A binder for this site has to satisfy two kinds of chemistry at once: exposed strand edges that need backbone hydrogen bonds, and neighboring helices whose nonpolar side chains lie among charged ones. The target is a bacterial thioredoxin-like fold domain-containing protein, and the binder is a 72-residue miniprotein. All structures and effects described here come from a structure prediction model, and no binding has been measured.

Target sequence: MPLLSPQDEQVLTKHLSAMEKRVEVVLFSQAIGGGESGVVAKQVLDEVARLNDKITIVEKNFILDLDDRAKYGVDKSPAIVILSDGHYTRMRMFGAPTGYEFVGLVEAILIAGTGRVDLEEKTLEMLATVDKPTHIQVFSTPT

Starting binder: SEERTIIVKAKGGSGLAQKVKKIVASKMYATADGKPKLFDLDFADADDDADIDADENATVVDSVEELLEALQ

Here is the predicted structure of the unmutated complex.
């Protein structure tokens, strides 16, 4: 059963046509004992990757691929990390990317694939002076 | 360590999580020479991740305006 409707695929294909860079979406999951969220994450990623050939899904084993886990600081499964033209974007997503998190996944891929952001000039001005290392954790809550 | 932690509580559907991604990405491309990036960005559903503990020194925000102020 596809997770994306034909209408969703049509809209997403149009948006993804803006991609200029190769995006690797690295999924850390467990083959055994990981529950359904890793399976759902894989299905979502596969459906998205079919829509644009600049998107490649790279699967890693959360239990076995310890060097890659250390490289990206991944300590929970399932986890998604995004690479743009081979460079780690420092964006990590945990849990299956469904519901509102799906929109966030698509946005991360588009930002990584276009290298562009749509921010207001006031916001960009405030960001120009930021120079301290910062770990930002975003928790999505129900309404 | 010298890095700081900011926690963003984003209501589903508010667009805040998407705006945060854009903010992080704007600084990512400012350091295109391969130097370590300023931001690490994590996303999680609050219901799905009991192991994401708030750092007791972390700043908690729930808007773009508060995030930008905290980054100063």
């Amino acid at each position: 059963m596809p997770l994306l409707s034909p209408q969703d695929e049509q809209v997403l294909t149009k948006h993804l046509s803006a991609m200029e860079k190769r995006v690797e979406v690295v999924l850390f999951s467990q083959a055994i004992g990981g529950g359904e969220s890793g399976v759902v994450a894989k299905q979502v990623l596969d459906e998205v990757a079919r829509l644009n050939d600049k998107i490649t899904i790279v699967e890693k084993n959360f239990i076995l691929d310890l060097d890659d886990r250390a490289k990206y600081g991944v300590d929970k499964s399932p986890a998604i990390v995004i690479l743009s033209d081979g460079h780690y974007t420092r964006m990590r997503m945990f849990g299956a990317p469904t519901g509102y998190e799906f929109v966030g996944l698509v946005e991360a891929i588009l930002i990584a694939g276009t290298g562009r952001v749509d921010l207001e000039e006031k916001t960009l001005e405030m960001l120009a002076t930021v120079d301290k290392p910062t770990h930002i954790q975003v928790f999505s809550t129900p309404t | 360590s010298e890095e700081r932690t900011i926690i963003v509580k984003a209501k589903g559907g508010s667009g805040l999580a998407q705006k945060v991604k854009k903010i992080v990405a704007s600084k990512m491309y400012a350091t295109a020479d391969g130097k370590p990036k300023l931001f690490d960005l994590d996303f999680a559903d609050a219901d799905d991740d009991a192991d994401i503990d708030a750092d007791e020194n972390a700043t908690v925000v729930d808007s773009v305006e508060e995030l930008l102020e905290a980054l100063q």

Each mutant is made from, and compared with, the best design so far. Residues named with numbers up to 72 are the binder's, and higher numbers are the target's.

## Mutant 1

Together, K27E, F39R and L71P are predicted to weaken binding greatly. In the binder's first helix, Lys27 hydrogen-bonds to the backbone of target Leu127 and Val130, which glutamate's carboxylate cannot do. Position 39, in the second strand, loses its nonpolar contact with Val130 and Ile136. Proline, a poor helix former, takes position 71 of the second helix away from Val130 and Thr134. Any of these could contribute.

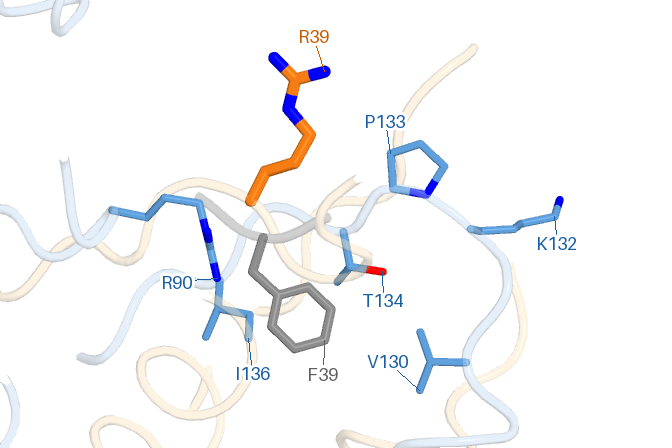
F39R near target Val130, Thr134 and Ile136, with the old side chain gray, the new one orange and target residues blue. Only one of the repeated predictions is pictured each time, with dashes for its possible hydrogen bonds; the text goes by what most predictions agree on, which may be fewer bonds.

## Mutant 2

K21M, in the first helix, is predicted to strengthen binding. Methionine keeps lysine's contacts with target Gly104 and Glu107, though not Ala108, and nearby Val24 gains contact with Ile136. An uncharged chain probably costs less to bury against this helix face. The substitution is carried forward.

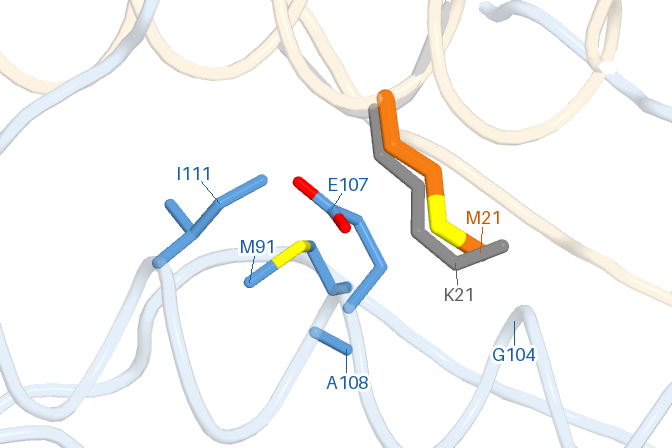
K21M beside target Gly104, Glu107 and Ala108.

## Mutant 3

With A10M, in the first strand, computed binding goes down. Methionine preserves the backbone bonds to target Phe139 and Thr141 and reaches Ser140, but Gly12 no longer pairs with Thr141. The larger side chain may unsettle the end of the strand.

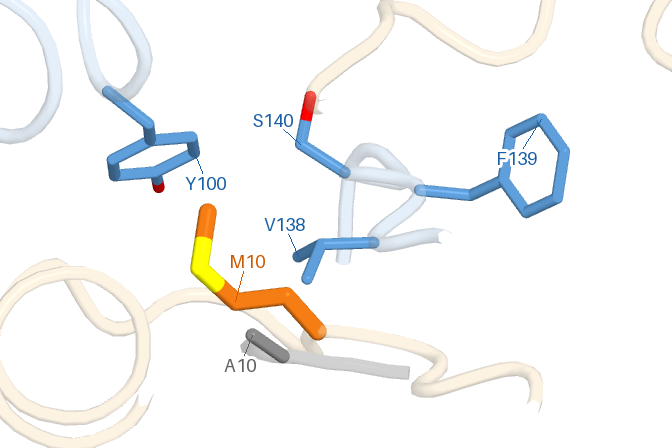
A10M beside target Phe139 and Ser140.

## Mutant 4

A44G leaves computed binding about level and is not kept. This loop position gives up backbone bonds to target Val138 and Ser140 and contact with Phe139, while gaining a bond to Glu101. Flexible glycine may simply find a comparable arrangement.

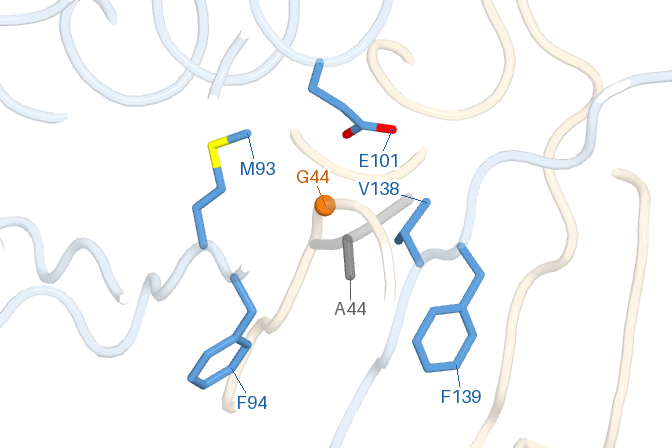
A44G among target Glu101, Val138 and Phe139.

## Mutant 5

The mutant carrying K27F, D42A and L71M is less likely to bind, by the model. Phe27 touches target Leu127 but cannot supply lysine's hydrogen bonds. In the second strand, Ala42 retains backbone pairing but loses aspartate's salt bridge to Arg92 and hydrogen bond to His135. Met71 trades Thr134 for Leu127. The lost polar interactions are a plausible cause.

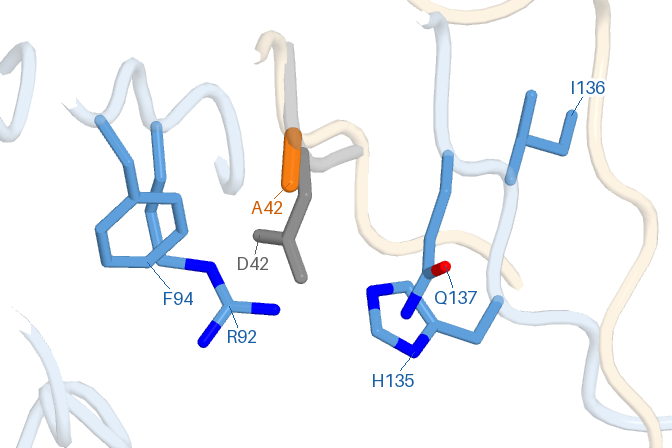
D42A near target Arg92, Phe94 and His135.

## Mutant 6

R4D, K37G and F43K together make little difference to predicted binding and are set aside. In the first strand, Asp4 turns a like-charge encounter with target Lys132 into a salt bridge but loses arginine's hold on Thr134. Loop residue Gly37 meets Arg90 through backbone instead of side chain. In the second strand, Lys43 still lies against Met93 and Val138 and adds a salt bridge to Glu101. Gains and losses may cancel.

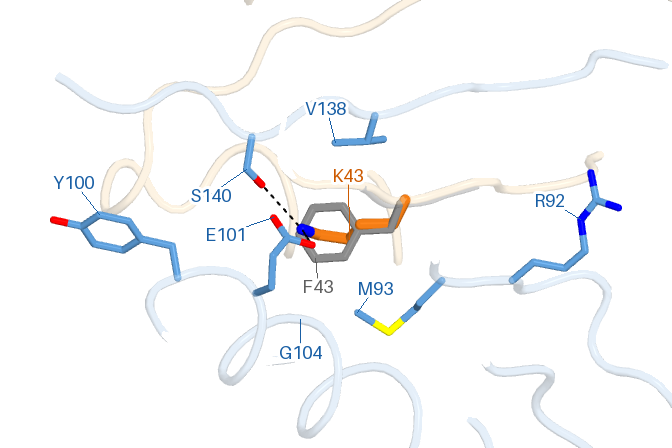
F43K among target Met93, Glu101, Val138 and Ser140.

## Mutant 7

Combining K22F, I23P and A25K in the first helix gives what is expected to be a weaker binder. Phe22 shifts from target Val117 toward Leu127, Pro23 loses most of isoleucine's contact with Leu119 and Leu127, and Lys25 leaves Ile111. Proline may distort the helix, although its effect is not isolated.

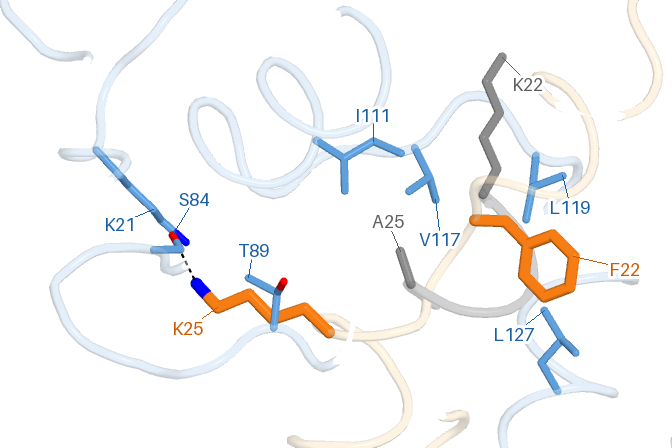
K22F and A25K near target Ile111, Val117, Leu119 and Leu127.

## Mutant 8

Computed binding goes up with Y29R, D42E and D48S. The longer Glu42 keeps the salt bridge to target Arg92 and adds one to Lys76. Arg29, in the first helix, loses tyrosine's contacts with Ile111 and Gly115, and loop position 48 has no lasting contact before or after. Glutamate's reach is an appealing but unproven explanation. All three substitutions are carried forward.

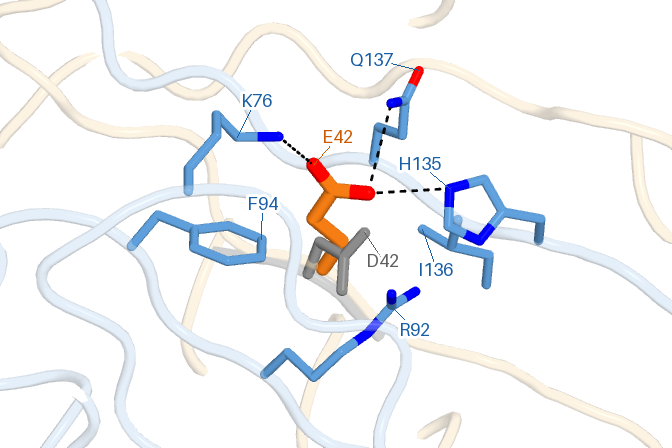
D42E with target Lys76, Arg92 and His135.

## Mutant 9

F43Y is predicted to weaken binding. Tyrosine keeps phenylalanine's contacts with target Met93 and Val138 and adds Glu101, Gly104 and Ser140, while Met21 loses Met91 and Ala108. The hydroxyl may crowd the site, but the contacts give no clear explanation.

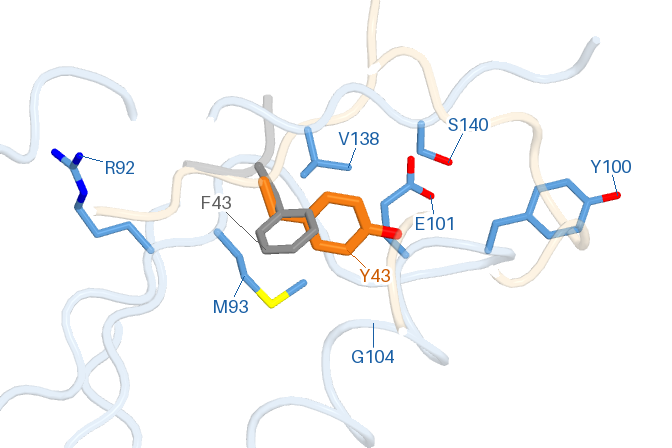
F43Y among target Met93, Glu101, Gly104 and Val138.

## Mutant 10

With I23L, S26A and F39L, the design is expected to be a stronger binder. Leu23 rests on target Leu119 and Leu127 as isoleucine did, and Ala26, like serine, only grazes that patch. Leu39 keeps the backbone bond to Arg90 but loses contact with Val130, Thr134 and Ile136. The contacts do not explain the gain, though leucine and alanine may stabilize the first helix. This becomes the best design so far.

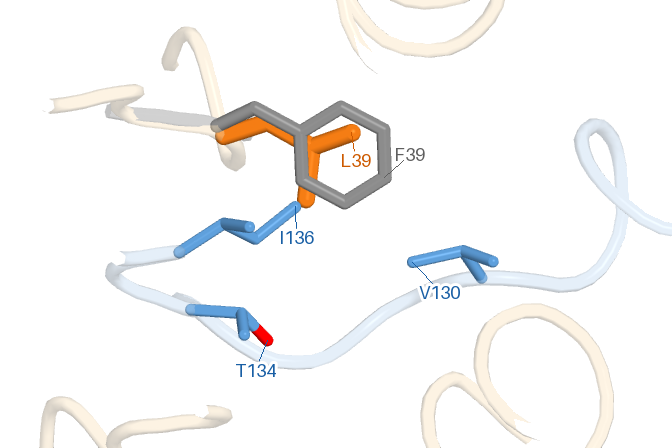
F39L near target Val130, Thr134 and Ile136.

## Mutant 11

Computed binding holds roughly steady with E2D, M28N and K37F, which are not retained. Loop residue 2 remains peripheral, and Asn28, in the first helix, loosens methionine's contact with target Thr89 and Arg90. Phe37 leaves Arg90 for Val130, Thr134 and Ile136, while Leu38 loses Asp131 through Pro133. The loop appears to exchange one fit for another.

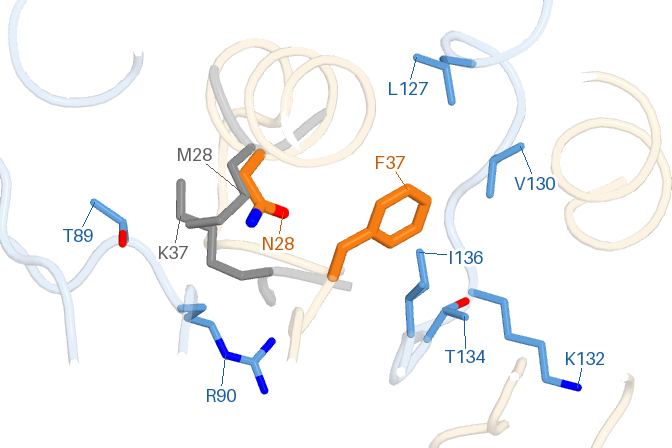
K37F and M28N near target Thr89, Arg90, Val130 and Ile136, with the old binder laid onto the new pose.

## Mutant 12

K37E has essentially no effect on predicted binding and is dropped. Glutamate lies against target Arg90 as lysine did, without forming a salt bridge, suggesting that charge matters little at this loop position.

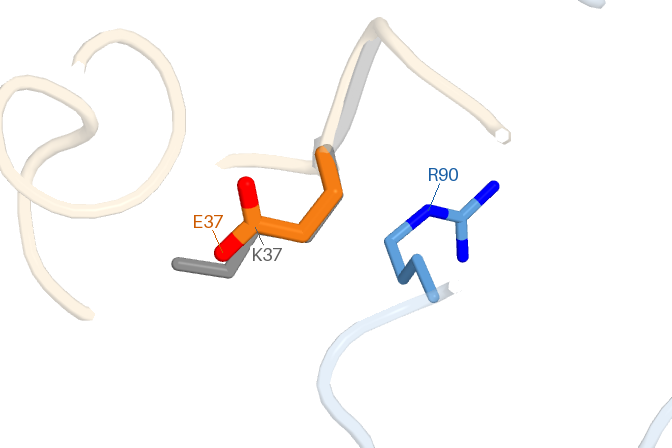
K37E beside target Arg90.

## Mutant 13

After F43L, the design is about as likely to bind, by the model, so phenylalanine stays. Leucine preserves backbone pairing with target Arg92 and Phe94 and contact with Met93, but loses Val138, and Glu42 loses its salt bridge to Arg92. An aromatic ring seems dispensable here.

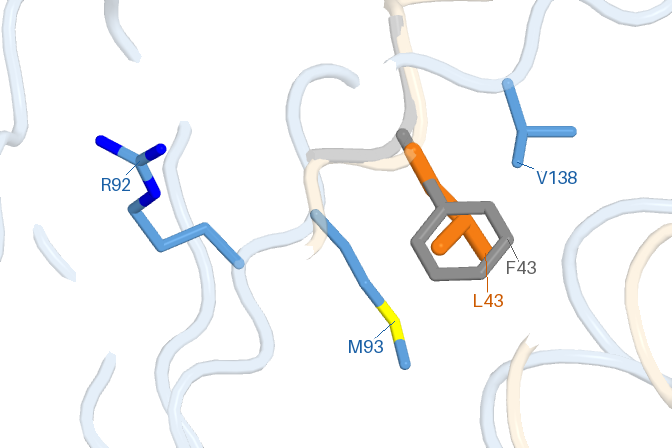
F43L near target Met93 and Val138.

## Mutant 14

E2D, I6E and L39F yield what is expected to be a much weaker binder. Asp2 makes no lasting contact, and Phe39 regains target Val130, Thr134 and Ile136. In the first strand, Glu6 pairs with Pro133 and His135, whereas isoleucine paired with His135 and Gln137. This implies a slip of two residues, perhaps because a charged side chain fits poorly in isoleucine's place.

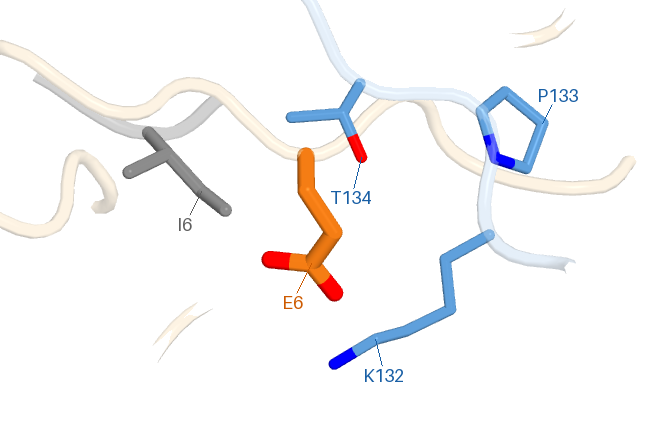
I6E near target Lys132, Pro133 and Thr134, with the old binder laid onto the new pose.

## Mutant 15

L38A, in the loop before the second strand, lowers computed binding. Alanine retains the backbone bond to target Thr134 and contact with Asp131, and touches Val130, but loses Lys132 and Pro133. Leucine's bulk probably helps cover this target loop.

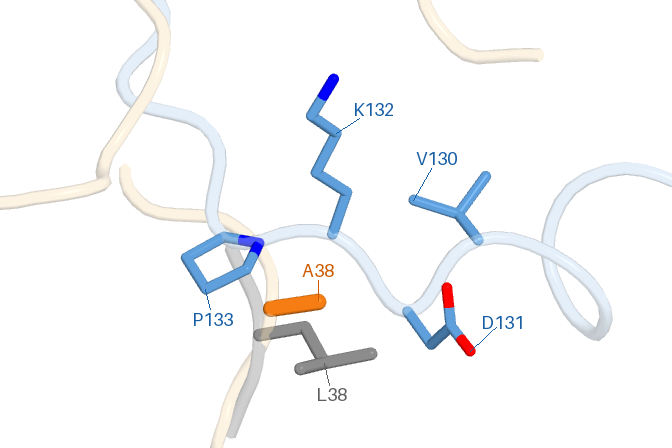
L38A beside target Val130, Asp131, Lys132 and Pro133.

## Mutant 16

I6Q, L41V and A46E are together predicted to weaken binding. Gln6 shows the same slipped pairing as Glu6, again suggesting a preference for a nonpolar side chain. Val41, in the second strand, keeps leucine's contacts with target Met91 and Ile136. Loop residue Glu46 bonds through backbone to Glu101, which alanine touched, but also brings like charges together.

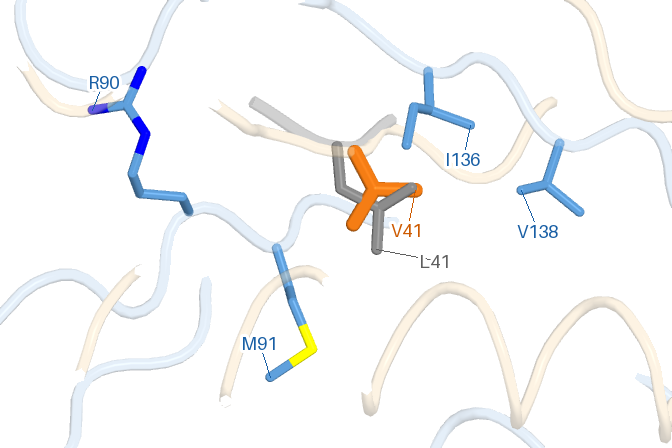
L41V between target Met91 and Ile136.

## Mutant 17

Computed binding falls sharply with R4M, A17L and V24A. Met4 keeps its backbone pairing but lacks arginine's hydrogen bond to target Thr134. In the first helix, Leu17 presses on Gly104 and Val138, where alanine only brushed Val138, and Ala24 loses valine's light contact with Ile136. Altered helix seating may contribute, but these modest changes do not account for so large a drop.

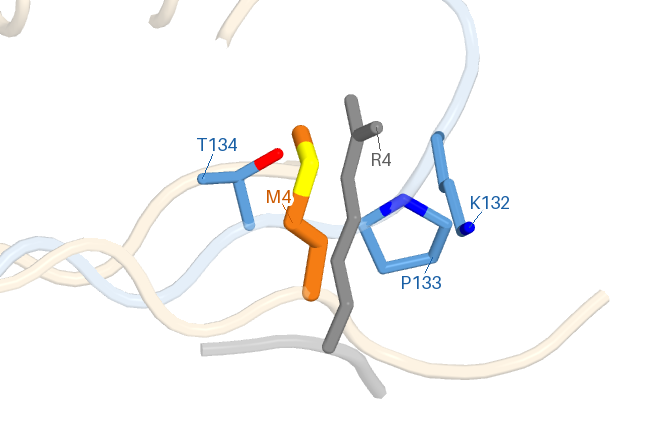
R4M beside target Lys132, Pro133 and Thr134.

## What the predictions favor

The best design overall is mutant 10, which carries K21M, I23L, S26A, Y29R, F39L, D42E and D48S and is predicted to bind far more strongly than the starting design.

Final binder: SEERTIIVKAKGGSGLAQKVMKLVAAKMRATADGKPKLLDLEFADADSDADIDADENATVVDSVEELLEALQ

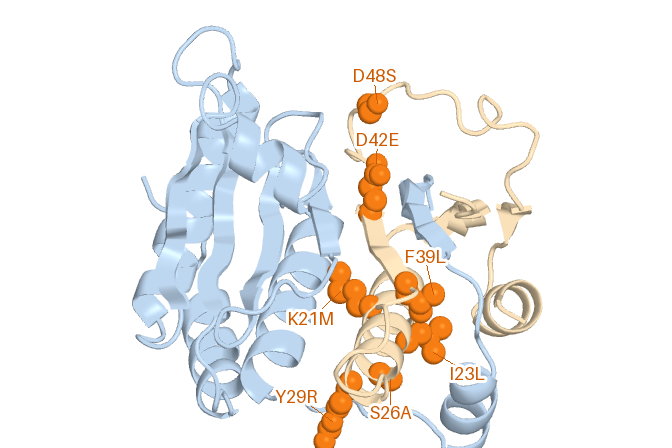
The final complex, with the target pale blue, the binder pale orange and side chains that differ from the start as orange spheres.

Backbone pairing carries the modelled interface. The binder's first strand follows target Pro133 through Thr141, while its second links that segment to Arg90 through Phe94. The predictions favor nonpolar Ile6 and small Ala10 in the first strand, and bulky Leu38 against the target loop.

In the first helix they favor methionine at 21, an aliphatic residue at 23 against Leu119 and Leu127, and a donor such as Lys27 for the backbone of Leu127 and Val130. Position 42 appears to suit an acid that reaches Lys76 and Arg92. Support for positions 6, 23, 27 and 42 comes only from combined substitutions. Positions 37 and 44 look tolerant, and 43 accepts phenylalanine or leucine.

The predictions argue against methionine at 10, alanine at 38 and tyrosine at 43 and, less directly, against helix prolines or a polar residue at 6. Extra contacts alone do not ensure stronger predicted binding.